An aspartate on an exposed helix lay at the center of the binding site on MadC, the malonyl-S-ACP:biotin-protein carboxyltransferase of Malonomonas rubra. The starting nanobody met it with a salt bridge from CDR2, while CDR1 lay along the end of the same helix and CDR3 reached a largely hydrophobic patch on the neighboring strands. All structures and outcomes here were computed, and however plausible, none was checked by experiment.

Target sequence: AKWTELQDKSFLEATARERAVGIVDEGTFTEFCGPFDKIYSPHLPLMGEAIEYDDGLVAGVGKIGKKPIFVISQEGRFIGGSIGEVSGAKMVKTIQLASDLYEEMVSEKPDLPEEMRPAVVISFETGGVRLHEANAGLLAHAEVMDQIQNCRGRVPIISLIGSRVGCFGGMGFVAAATDVIIMSQFGRLGLTGPEVIEQEMGKDEFDASDRALVYRTTGGKHKYIIGDCNYLAADSIRSFRETTTAVLQKPMEEIETFRRIGSMEKIKEQIELVKLSVSLKPKDSMDVWAHAGNENPESLINMTLDEFLAQAKRLKA

Starting nanobody: EVQLVESGGGVVQPGRSLRLSCAASGFRFSSHTMHWVRQAPGKGLEWIGFIYHSGRTFYNPSLKSLVTISRDDSTNTLYLQMNSLRAEDTAIYYCAKGTPLWEALTKGRAMDYWGKGTLVTVSS

Residues were numbered sequentially along each chain, not by an antibody scheme.

Trial 1 put histidine in place of Arg28, a CDR1 residue that hydrogen-bonded to the backbone of target Ser107. The calculation rated the variant about level with the start, and it was not kept. His28 only grazed target Ser107 and Glu108, but the pose shifted, bringing binder Ser31 and His53 against that serine. These new contacts may have offset the lost bond.

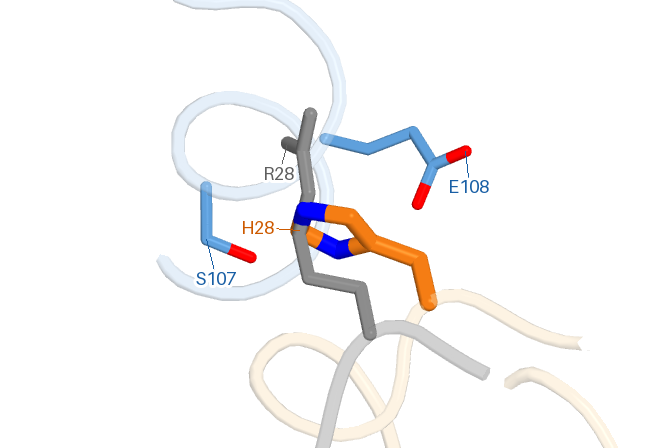
Histidine in place of Arg28 beside target Ser107 and Glu108, with the old side chain gray, the new one orange and target residues blue. In every panel, a dashed line is a polar contact in that particular model; the text goes by what most predictions agree on, which may be fewer bonds.

Trial 2 made two replacements in CDR3: glutamate in place of Arg109, which had no lasting contact with the target, and isoleucine in place of Ala110, which rested on target Ser41. The pair was computed to be strongly unfavorable and was dropped. No reliable pose emerged, so contacts could not show whether the reversed charge, the added bulk or both were responsible.

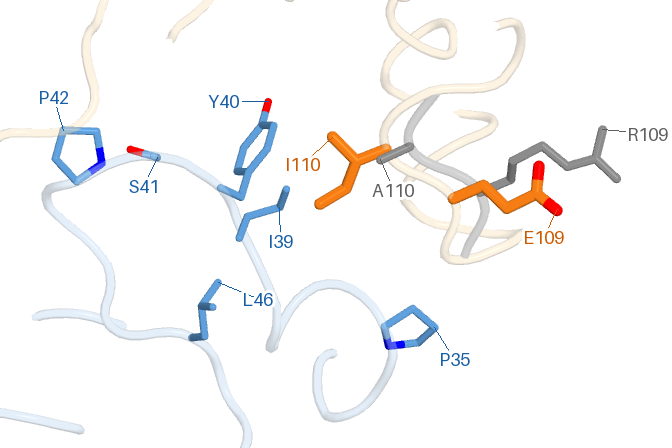
Glutamate in place of Arg109 and isoleucine in place of Ala110, with target Tyr40, Ser41 and Pro42.

Trial 3 placed tyrosine at two positions, in place of Thr33 in CDR1 and Trp102 in CDR3. The threonine had no consistent partner, while the tryptophan covered target Val61, Gly62, Lys63, Pro68 and Leu101. Favored by the calculation, this variant became the best design so far. Tyr102 kept those contacts except Gly62, and Tyr33 just reached target Glu104. A smaller aromatic ring seemed sufficient for the patch, but the contacts did not clearly explain the gain, and neither replacement could be credited alone.

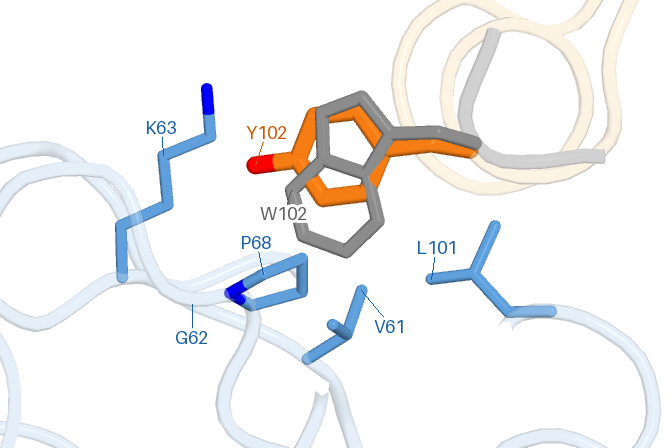
Tyrosine in place of Trp102, with target Val61, Gly62, Lys63, Pro68 and Leu101.

Trial 4 combined threonine in place of Tyr33 with valine in place of Thr106 in CDR3. The tyrosine had brushed target Glu104, and Thr106 had lightly touched target Thr30 and Val61. The calculation strongly disfavored the result, which was set aside. It had no dependable pose. Valine resembles threonine in shape but lacks its hydroxyl, which may have mattered to the loop, although losing the ring at position 33 was also a possible cause.

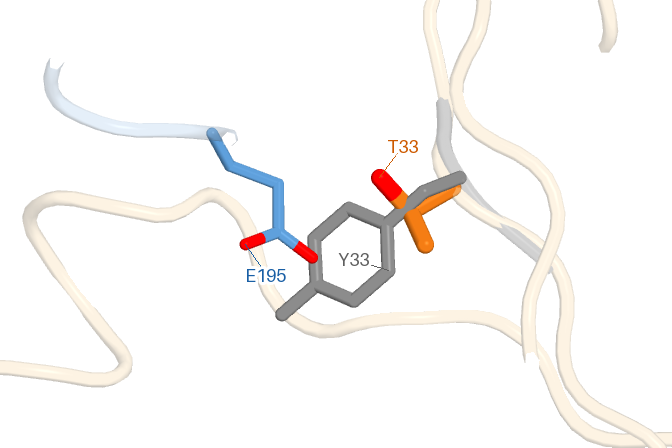
Threonine in place of Tyr33, with the old binder laid onto the new pose and target Glu195 drawn.

In trial 5, asparagine went in place of Tyr33, near target Glu104, and histidine in place of Phe50, a CDR2 residue lying against target Pro45 and Leu46. The pair was computed to be roughly neutral and was not carried forward. In a shifted pose, His50 hydrogen-bonded to the backbone of target Ile39 and leaned on target Tyr40, while Asn33 stayed at the fringe of Glu104. The binder appeared to have traded one hold on this target loop for a comparable one.

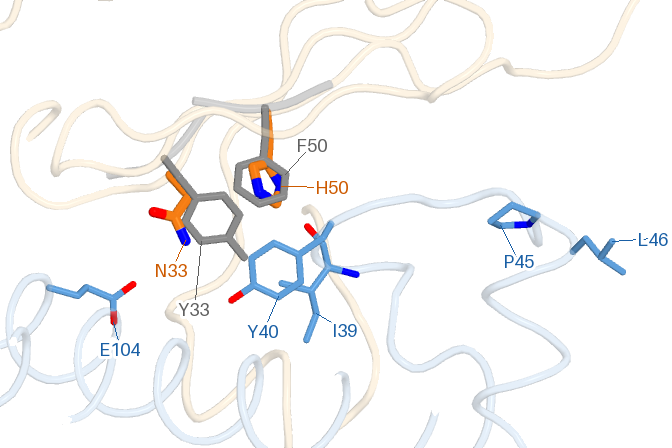
Histidine in place of Phe50 and asparagine in place of Tyr33, with target Ile39, Tyr40, Pro45, Leu46 and Glu104.

Trial 6 tested asparagine in place of His32, which skimmed target Glu108 from CDR1, and tryptophan in place of Phe50, the ring against target Pro45 and Leu46. The calculation showed no real preference, so the trial 3 design stood. Asn32 remained marginal, and Trp50 hydrogen-bonded to the backbone of Pro45. That bond may have been balanced by losses elsewhere, including the one between binder Ser31 and target Ser107.

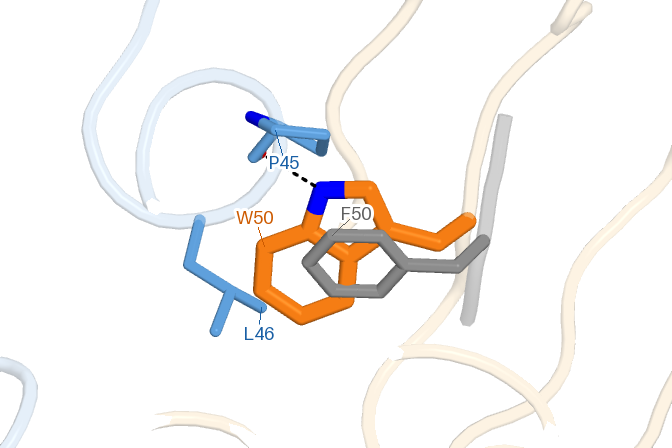
Tryptophan in place of Phe50, with target Pro45 and Leu46.

Trial 7 paired threonine in place of Tyr33, at the edge of target Glu104, with histidine in place of Arg56 in CDR2. The arginine had lain against target Gln96 and formed the salt bridge to the central aspartate, Asp100. This combination was computed to be highly unfavorable and was discarded. The binder could not be placed with confidence. Histidine, shorter and mostly uncharged, would be unlikely to preserve the bridge, but the threonine was shared with trial 4 and could have contributed to both results.

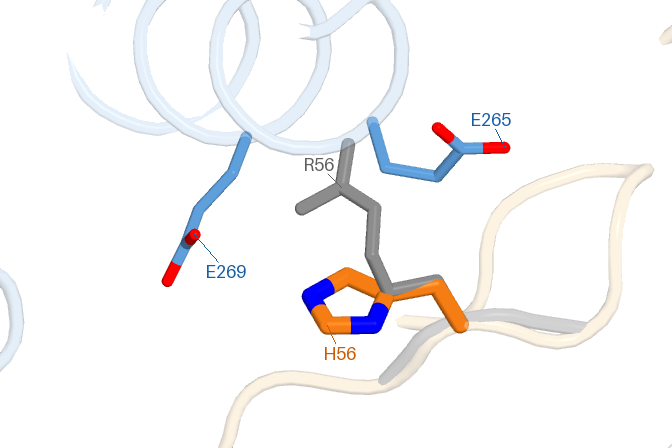
Histidine in place of Arg56, with the old binder laid onto the new pose and target Glu265 and Glu269 drawn.

Trial 8 made a single replacement, valine in place of Leu105, a CDR3 residue then nestled among target Phe32, Met47, Phe70 and Leu97. It was heavily disfavored by the calculation, and the leucine stayed. No trustworthy pose was found. Valine is also hydrophobic, but it is shorter and branches next to the backbone, so it probably could not fill the same recess.

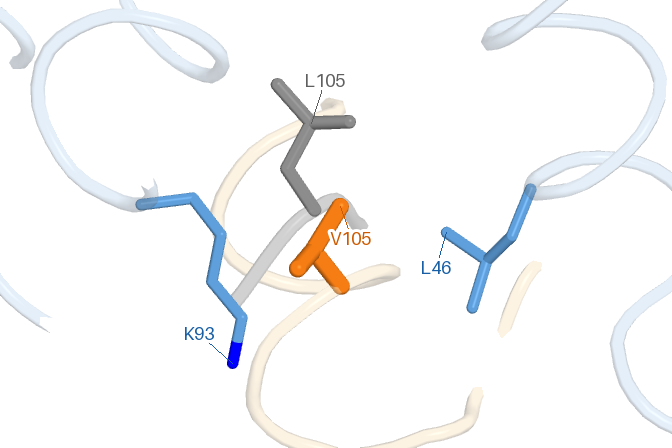
Valine in place of Leu105, with the old binder laid onto the new pose and target Leu46 and Lys93 drawn.

Trial 9 changed CDR2, with tyrosine in place of Phe50 and glutamate in place of Phe58. The first ring had rested on target Pro45 and Leu46, and the second had scarcely reached Pro45. The pair was computed to be favorable and became part of the best design so far. Tyr50 kept its packing and hydrogen-bonded to target Lys93, while Glu58 formed a salt bridge with the same lysine. Binder Tyr33 also gained a hydrogen bond to target Asp100. Giving the lysine polar partners was a likely benefit, though the two replacements were not separated.

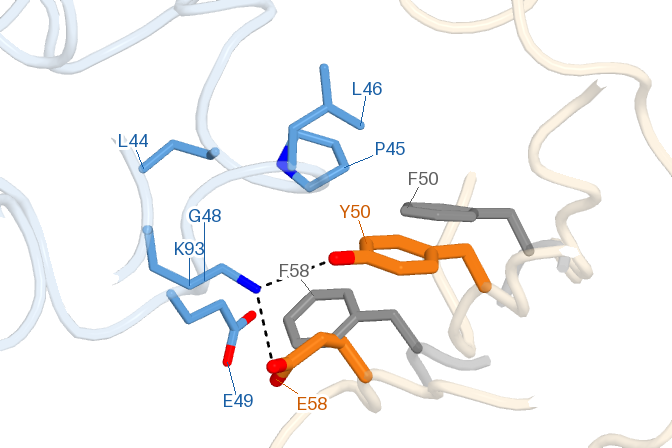
Tyrosine in place of Phe50 and glutamate in place of Phe58, with target Pro45, Leu46, Glu49 and Lys93.

Trial 10 put tyrosine in place of Glu58, the salt-bridge partner of target Lys93. Neither favored nor disfavored to any clear degree, it was not adopted. Tyr58 lay against target Pro42 and His43 and hydrogen-bonded to target Gln96. These contacts apparently compensated for the bridge, suggesting that a negative charge was not essential here.

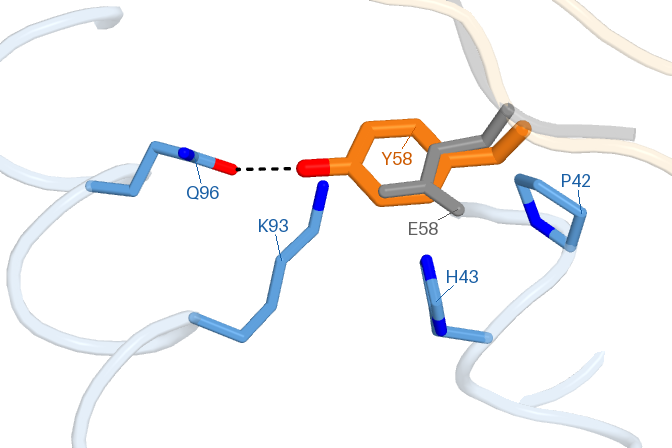
Tyrosine in place of Glu58, with target Pro42, His43, Lys93 and Gln96.

Trial 11 introduced arginine in place of Pro100, a CDR3 residue in faint contact with target Glu104. The calculation disfavored it, and the proline was retained. Arg100 formed a salt bridge with target Glu108, but the pose shifted and binder Ser31 and Tyr33 lost their hydrogen bonds to the helix. The rigid proline may have held CDR3 in a shape worth more than the new charge pair.

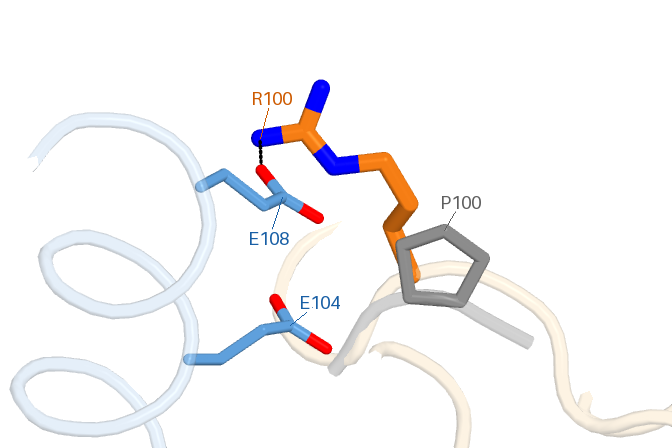
Arginine in place of Pro100, with target Glu104 and Glu108.

In trial 12, phenylalanine went in place of His32, which by then lightly touched target Glu104 and Glu108. The replacement was favored by the calculation and joined the best design so far. The new ring packed against both glutamates, and binder Arg28 settled onto target Ser107. A slightly larger, nonpolar ring probably made a better cover for the carbon stems of these acidic side chains.

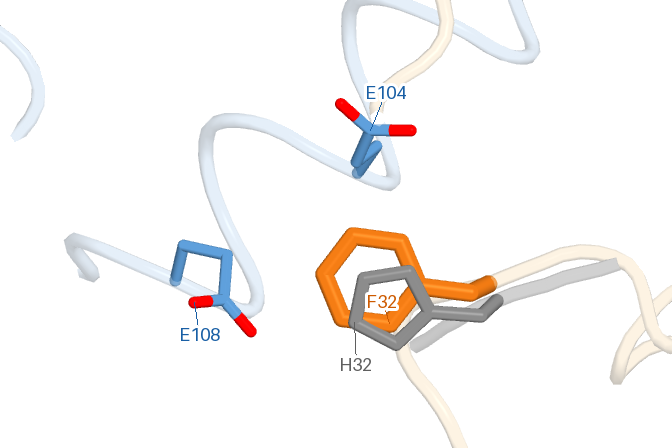
Phenylalanine in place of His32, with target Glu104 and Glu108.

Trial 13 tested isoleucine in place of Ala110 by itself, where the alanine now grazed target Pro42 and Pro45. It was computed to be very unfavorable and was left behind. The binder took a different pose, with Ile110 against target Ser277 and Val278. The original site probably had no room for a bulky branched side chain, which would also fit trial 2.

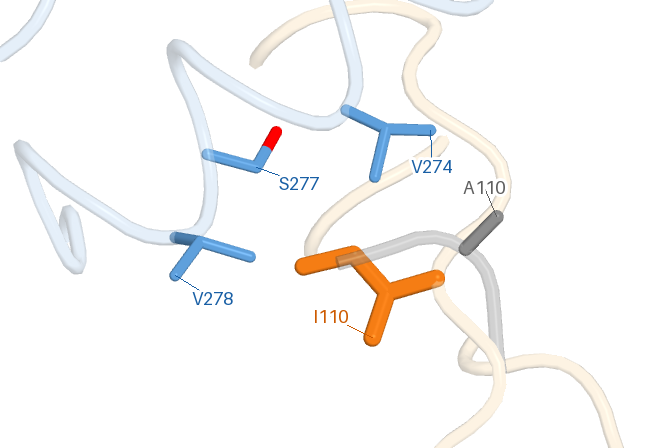
Isoleucine in place of Ala110, with the old binder laid onto the new pose and target Val274, Ser277 and Val278 drawn.

Trial 14 put isoleucine in place of Ala104, a CDR3 residue without a persistent target contact. The calculation disfavored this by a wide margin, so the alanine remained. Ile104 reached target Leu46, but binder Phe32 lost its packing against target Glu104 and Glu108, as did Arg28 against target Ser107. The extra bulk may have levered CDR1 away from the helix.

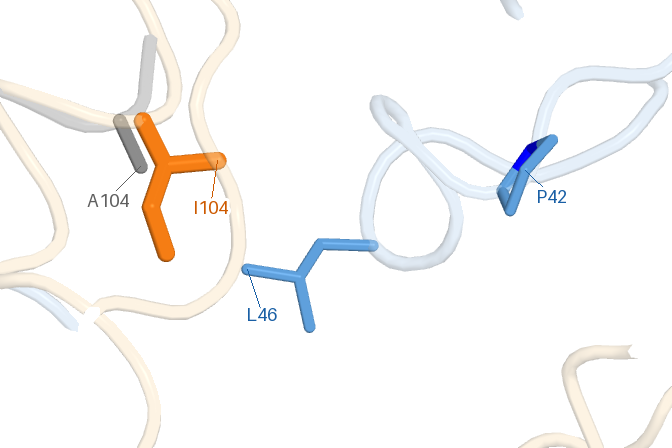
Isoleucine in place of Ala104, with target Pro42 and Leu46.

The best design overall came from trial 12, and differed from the start in carrying Phe32, Tyr33, Tyr50, Glu58 and Tyr102. The calculation strongly favored it over the starting nanobody and predicted its interface with confidence.

Final nanobody: EVQLVESGGGVVQPGRSLRLSCAASGFRFSSFYMHWVRQAPGKGLEWIGYIYHSGRTEYNPSLKSLVTISRDDSTNTLYLQMNSLRAEDTAIYYCAKGTPLYEALTKGRAMDYWGKGTLVTVSS

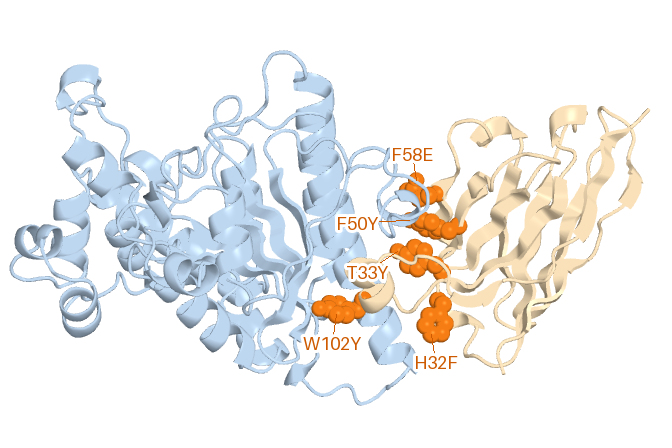
The whole final complex, with the target pale blue, the binder pale orange and side chains that differ from the start as orange spheres.

Against this target, the predictions favored a binder that lined the acidic helix with hydrogen-bond donors and aromatic rings. Binder Arg56, Tyr33 and Tyr52 surrounded target Asp100, binder Tyr52 and His53 bonded to target Glu103, and binder Arg28, Ser31 and Phe32 covered the stretch from target Glu104 to Glu108. Near target Pro45, Leu46 and Lys93, the preferred combination was tyrosine at binder position 50 with either glutamate or tyrosine at 58. CDR3 supplied the hydrophobic anchor through Leu101, an aromatic ring at 102 and the full reach of leucine at 105. The predictions argued against shortening that leucine, swapping the small alanines at 104 and 110 for bulky isoleucine, or giving up Pro100 for a salt bridge. They also suggested caution in replacing Tyr33, Arg56 or Thr106, although those were only changed in pairs.